Biochemist: The target is ribonuclease VapC: MKVVLDSHAILAYINDEPAAEKVQEYLNLGKEGKVGLYMNVVNVGEVYYVLSRRKGVDVANIAIALLKREPITFIIADERLALMAGRIKAFHKLSYADAFAAATAIDLDAVLLTGDDEFKSVEDKVKIEWL

The starting minibinder is: DLLVETYREVAEMNDGVEEEELIKEFIRLFLKIAKEAKKNGPLFKDFIKDVKKFFKDEEDYDVSEEVVEKAAKEFKKKLKKQ

This is the structural model for those sequences.
């Protein structure tokens, strides 16, 4: 089973929002090798800028360093994936960063783990595990 | 060692800062994170645990020059071991 994490899921985990418990369960399953966990580097960048704005760059740097130690495979945003995300962005009300999460999930045949309601617009194209 | 590994990752992000000043900035950040532990989610859990162990005798995690200077010396020794 392959699961893609978006910035919303990771930010919920970082801020200990109610959804953090379910994110922790998936991280534990990833540590046990029972699921493949993936995240696009564009969504990592989104986590970084949101944390930088809210808590300062110094805390954001620590958070990224810690995130790199989680059992998550980070997916590079190459031209092919960027064009996939661009096509999604063109026809759905998503941020471009969210379009990368959706494109990554489609490309990997993975489930997208998110609590971001904007992903309802792509629910017919992407399997979603709602937080 | 999680503190050392985290420092080295952050140091790569902060090109052009002198090591002694970067260590002190990192120590101030340790204290800030430990003081605000309740505001940080589970991603920080093991990091905060190790920070508290590093500062085991500190009650308030106050950012004073005396605390920062002492901790920076100790952390520098920790870096040399690795």
């Amino acid at each position: 089973m392959k699961v893609v994490l978006d910035s919303h899921a990771i930010l919920a985990y970082i801020n200990d929002e109610p959804a953090a418990e379910k994110v922790q369960e998936y991280l534990n399953l990833g540590k046990e090798g029972k699921v493949g966990l993936y995240m696009n580097v564009v969504n990592v960048g989104e986590v970084y800028y949101v944390l930088s704005r809210r808590k300062g760059v110094d805390v954001a740097n620590i958070a990224i360093a810690l995130l790199k130690r989680e059992p998550i495979t980070f997916i590079i945003a190459d031209e092919r994936l960027a064009l996939m995300a661009g096509r999604i962005k063109a026809f759905h009300k998503l941020s471009y960063a969210d379009a990368f999460a959706a494109a990554t999930a489609i490309d990997l045949d993975a489930v997208l783990l998110t609590g971001d309601d904007e992903f309802k617009s792509v629910e017919d194209k992407v399997k979603i595990e709602w937080l | 060692d999680l503190l050392v590994e985290t420092y080295r990752e952050v140091a790569e992000m902060n090109d052009g800062v002198e090591e002694e000043e970067l260590i002190k900035e990192f120590i101030r950040l340790f204290l800030k994170i430990a003081k605000e532990a309740k505001k940080n989610g589970p991603l920080f859990k093991d990091f905060i645990k190790d920070v508290k162990k590093f500062f085991k005798d500190e009650e308030d995690y106050d950012v004073s020059e005396e605390v920062v200077e002492k901790a920076a010396k100790e952390f520098k020794k920790k870096l040399k071991k690795q």

Structural biologist: Every structure and change in binding here is a computed prediction, with nothing measured.

Biochemist: What does Pro42 to Asp, in the binder's third helix, do?

Structural biologist: Predicted affinity decreases. Proline rests against target Tyr13 and Asp16, whereas aspartate forms a salt bridge with target Lys55. Binder Gly41 also loses its backbone hydrogen bond to target Ile14, so the new charge pair probably fails to repay what is lost.

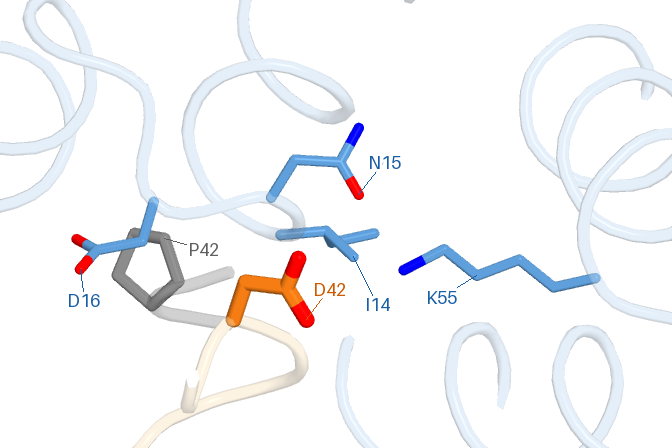
Pro42 to Asp, with the old binder overlaid on the new pose, the old side chain gray, the new orange, and target Ile14, Asn15, Asp16 and Lys55 blue. Each close-up shows one of several predicted models, with close polar atoms joined by dashes; some don't hold up in repeat predictions, and the text doesn't count them.

Biochemist: And Pro42 to Val?

Structural biologist: It is a far poorer predicted binder. The variant cannot be placed reliably, so contacts offer no explanation.

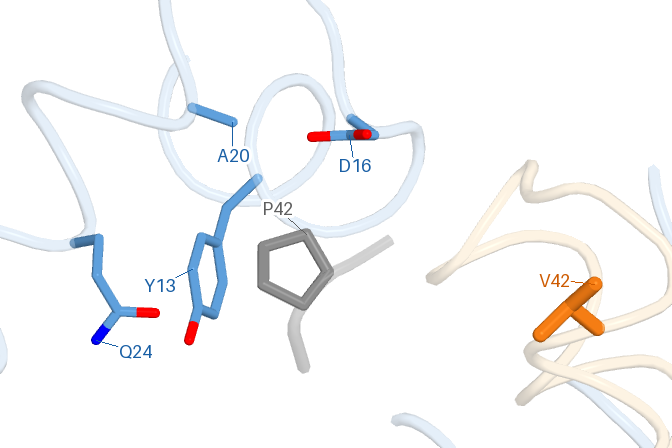
Pro42 to Val, overlaid on the earlier pose, with target Tyr13, Asp16, Ala20 and Gln24.

Biochemist: What about Glu9 to Leu, in the first helix?

Structural biologist: That is predicted to bind more weakly. Glutamate touches target Ala65 and makes a salt bridge with target Lys68. Uncharged leucine keeps only the alanine contact, which may account for the drop.

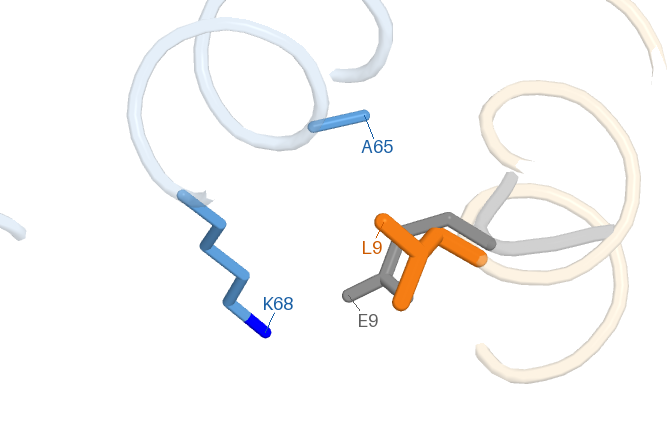
Glu9 to Leu, with target Ala65 and Lys68.

Biochemist: Glu9 to Lys together with Leu43 to Glu?

Structural biologist: Predicted affinity decreases sharply, and no reliable pose emerges. Lysine could repel target Lys68, while glutamate puts a charge where leucine sat among target Tyr13, Ile14, Ala63, Leu66 and Glu70, a mostly nonpolar patch. Either swap could be responsible.

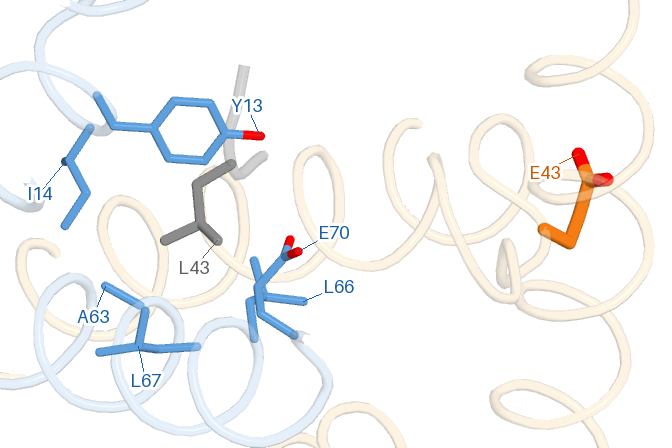
Leu43 to Glu, overlaid on the earlier pose, with target Tyr13, Ile14, Leu66 and Glu70.

Biochemist: Leu29 to Trp, in the second helix?

Structural biologist: Predicted affinity holds about level, so the start remains the best design so far. Both side chains touch target Asp58 and Ile62, and the larger ring trades target Val59 for Asn61, apparently an even exchange.

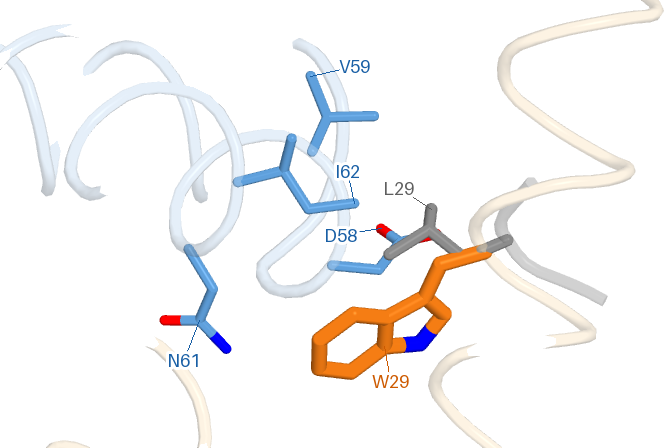
Leu29 to Trp, with target Asp58, Val59, Asn61 and Ile62.

Biochemist: How does the step combining Glu25 to Ser and Asn40 to Phe fare?

Structural biologist: It is predicted to bind far more tightly, and both swaps carry forward. In the binder's loop, Asn40 only grazes target Ile14 and Lys55, while phenylalanine lies against target Lys55 and Val59. Binder Pro42 also gains target Ala20. Position 25, in the second helix, has no stable contact either way. An aromatic ring covering valine and lysine's hydrocarbon stem is the likelier cause, but neither swap is tested alone.

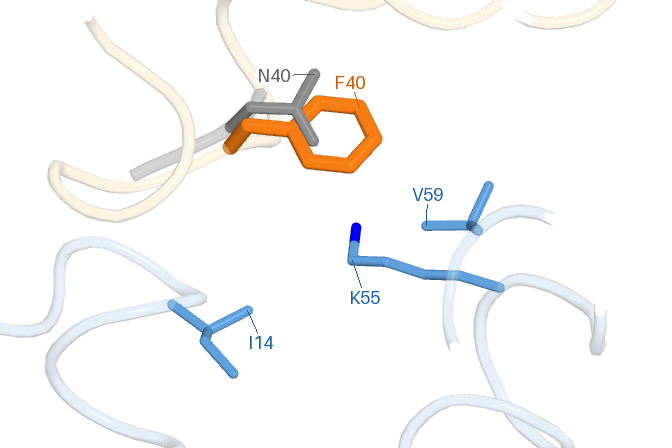
Asn40 to Phe, with target Ile14, Lys55 and Val59.

Biochemist: On that design, Glu9 to Ile with Val10 to Met?

Structural biologist: The pair gives a poorer predicted binder. Isoleucine keeps target Ala65 but cannot form the salt bridge to Lys68. Methionine touches target Asn61 and Ile62, as valine does. The missing charge is a plausible cause, though methionine's bulk could contribute.

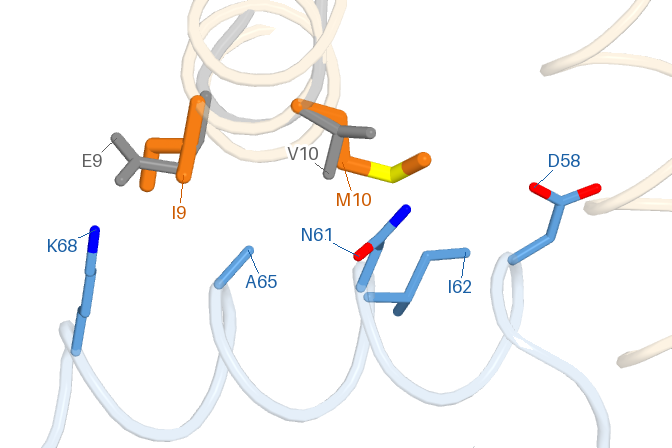
Glu9 to Ile and Val10 to Met, with target Asn61, Ile62, Ala65 and Lys68.

Biochemist: Phe30 to Met, in the second helix?

Structural biologist: Predicted affinity increases, making this the best design so far. Neither side chain consistently touches the target, so the contacts leave the gain unexplained.

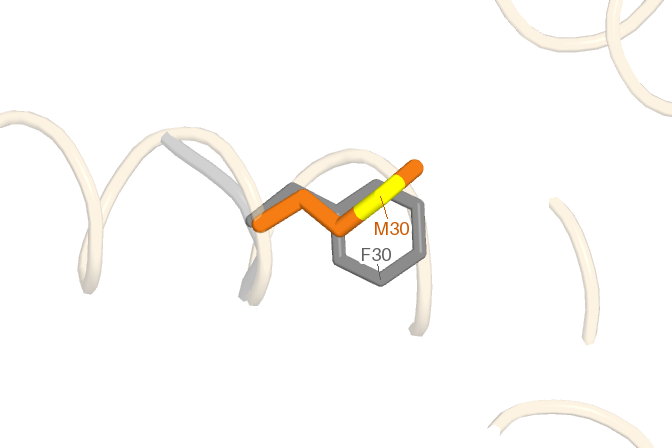
Phe30 to Met, with no target residue close enough to draw.

Biochemist: Glu5 to Asp, in the first helix?

Structural biologist: Predicted binding is essentially unchanged, and the swap is not kept. The shorter acid still pairs with target Arg69, suggesting that charge matters more than reach here.

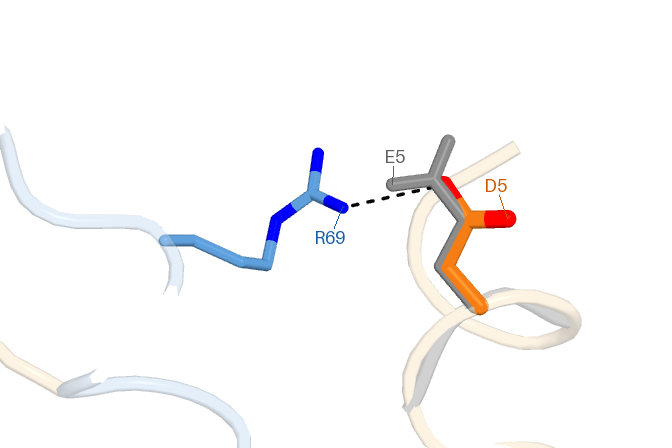
Glu5 to Asp, with target Arg69.

Biochemist: What happens with Pro42 to Arg?

Structural biologist: It is a comparable predicted binder, so proline stays. Arginine retains the contacts with target Tyr13, Asp16 and Ala20, reaches Glu21 and forms a salt bridge with Asp16. Meanwhile binder Leu43 loses target Glu70. Extra contacts need not add up to a better design.

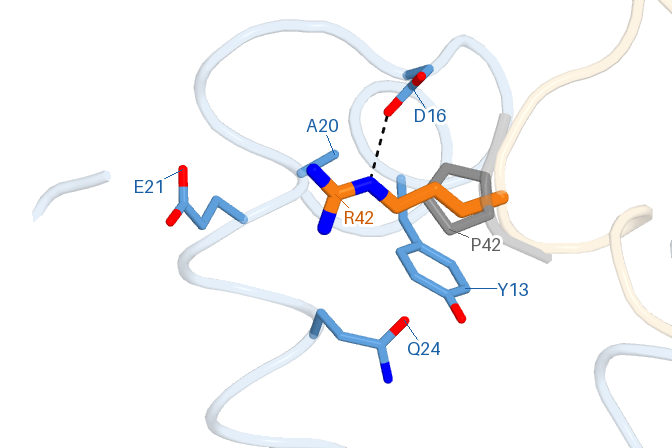
Pro42 to Arg, with target Tyr13, Asp16, Ala20 and Glu21.

Biochemist: Gly41 to Leu, in the loop?

Structural biologist: It is predicted to bind much more weakly. The backbone hydrogen bond to target Ile14 disappears, and leucine merely brushes that residue and Asn15. Binder Lys39 also loses its backbone hydrogen bond to target Lys55. Glycine probably permits a loop shape or close approach that a large side chain prevents.

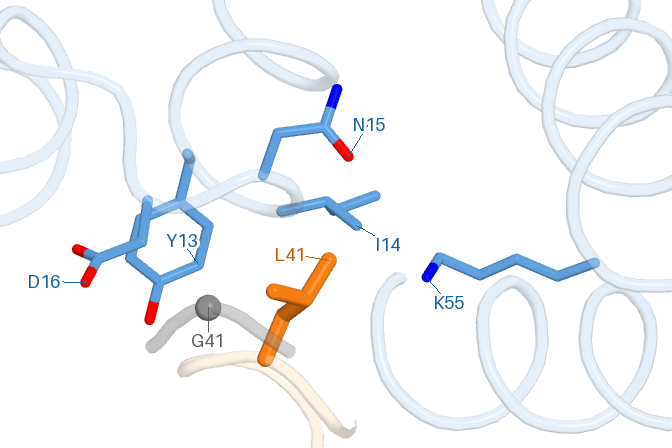
Gly41 to Leu, with target Tyr13, Ile14, Asn15 and Lys55.

Biochemist: Val10 to Ser, in the first helix?

Structural biologist: Predicted affinity decreases. Valine touches target Asn61 and Ile62, but serine reaches only Asn61. A small polar group is presumably a poor partner for the isoleucine, even though binder Phe26 and Ile33 now contact it.

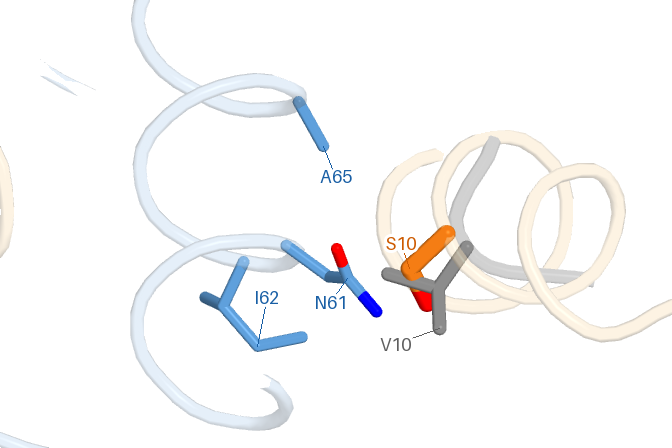
Val10 to Ser, with target Asn61, Ile62 and Ala65.

Biochemist: And Pro42 to Leu?

Structural biologist: Predicted affinity hardly moves, and proline is retained. Leucine keeps target Tyr13 and Ala20 but drops Asp16, and binder Leu43 loses target Glu70. New backbone hydrogen bonds from binder positions 42 and 43 to target Tyr13 may balance those losses.

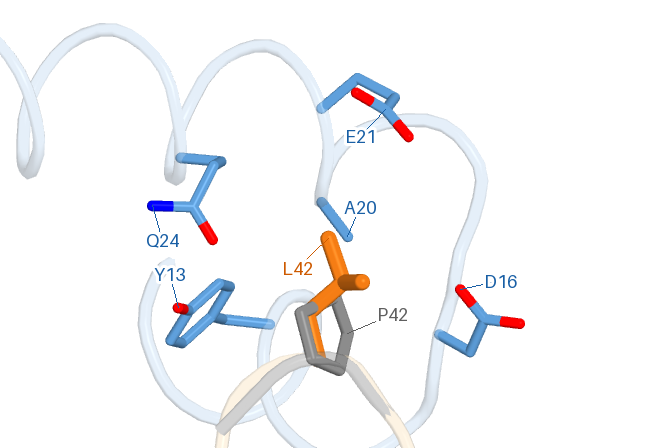
Pro42 to Leu, with target Tyr13, Asp16 and Ala20.

Biochemist: What about Leu29 to Gly?

Structural biologist: This is a better predicted binder and becomes the best design so far. Leucine presses against target Asp58 and Ile62, which glycine scarcely reaches. However, binder Ser25 gains a hydrogen bond to target Asp58, binder Phe26 meets target Ile62, and binder Thr6 moves from target Ile62 to Leu66. Removing the side chain may let its neighbors settle better, although binder Lys39 loses target Lys55 and binder Pro42 loses target Asp16.

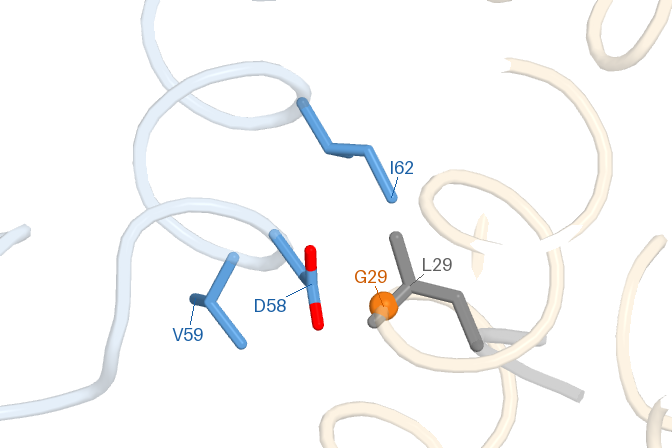
Leu29 to Gly, with target Asp58, Val59 and Ile62.

Biochemist: How about the step pairing Lys32 to Leu with Gly41 to Tyr?

Structural biologist: Predicted affinity decreases steeply. In the second helix, Leu32 keeps lysine's contact with target Val59 but loses its salt bridge to Asp58. Binder Tyr41 has no lasting contact, forfeiting the hydrogen bond to target Ile14. The binder shifts, and its Phe40 leaves target Lys55 and Val59. The earlier leucine at 41 points to glycine's removal as a cause, but both swaps may contribute.

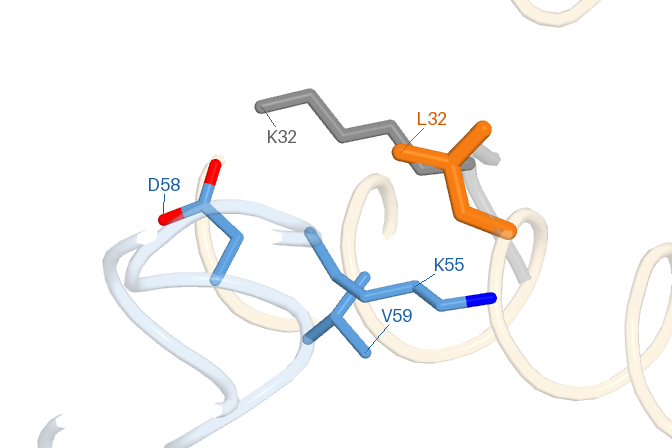
Lys32 to Leu, with target Lys55, Asp58 and Val59.

Biochemist: Glu9 to Ala with Gly29 to Ala?

Structural biologist: The variant is predicted to bind about as tightly, and neither swap is kept. Binder Ala9 holds target Ala65 but loses Lys68. Binder Ala29 makes fuller contact than glycine with target Asp58, Val59 and Ile62, while binder Ser25 loses its hydrogen bond. The effects may cancel, or the salt bridge to target Lys68 may matter less in this design.

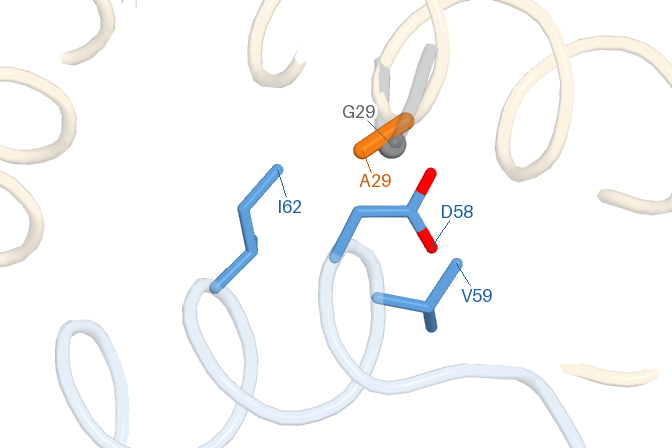
Gly29 to Ala, with target Asp58, Val59 and Ile62.

Biochemist: Pro42 to Met?

Structural biologist: There is no appreciable change in predicted affinity, so proline stays. Both residues rest on target Tyr13. Methionine, leucine and arginine are all tolerated in later designs, whereas aspartate and valine are tried only on the start, so the difference could reflect either side chain or background.

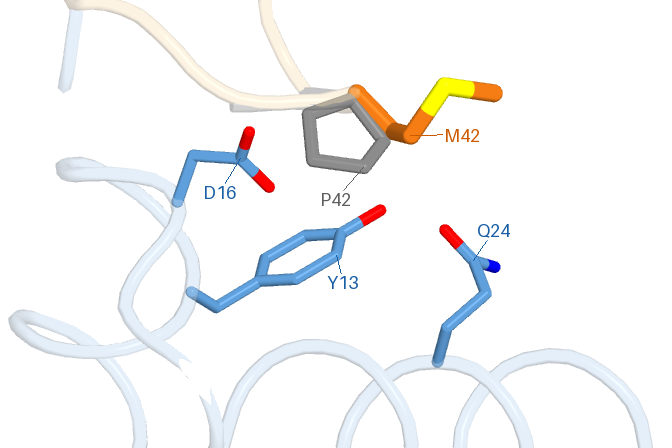
Pro42 to Met, with target Tyr13, Asp16 and Gln24.

Biochemist: Which design is best overall?

Structural biologist: The one carrying Glu25 to Ser, Leu29 to Gly, Phe30 to Met and Asn40 to Phe. It is predicted to bind far more tightly than the start, with a confidently modelled interface.

Its sequence is: DLLVETYREVAEMNDGVEEEELIKSFIRGMLKIAKEAKKFGPLFKDFIKDVKKFFKDEEDYDVSEEVVEKAAKEFKKKLKKQ

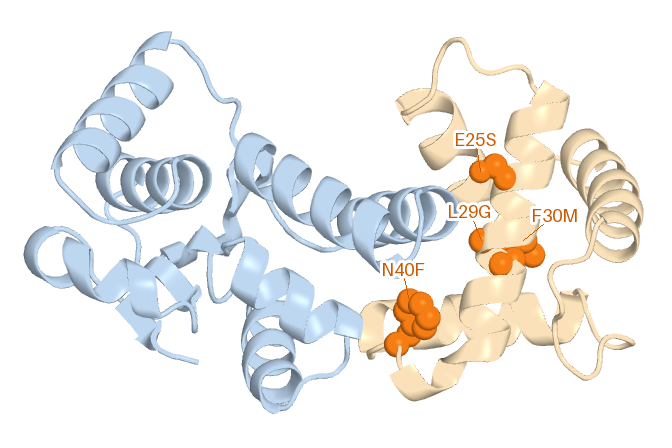
The whole final complex, with the target pale blue, the binder pale orange and side chains that differ from the start as orange spheres.

Biochemist: What does this target want from a binder?

Structural biologist: The predictions favor nonpolar cover for target Ile14, Val59, Ile62 and Leu66, supplied by binder Val10, Phe26, Ile33, Phe40, Leu43, Phe44 and Phe47, though several of these are never varied. Around that patch they favor complementary charges: acids at binder positions 5 and 9 face target Arg69 and Lys68, while binder Arg28 and Lys32 pair with target Asp58, which also hydrogen-bonds to binder Ser25.

They also favor glycine at binder position 41 for the backbone bond to target Ile14, a very small residue at 29 and, for unclear reasons, methionine at 30. Nothing tried at 42 beats proline. They weigh against bulk at 41, aspartate or valine at 42, serine at 10, leucine at 9, and lysine at 9 combined with glutamate at 43.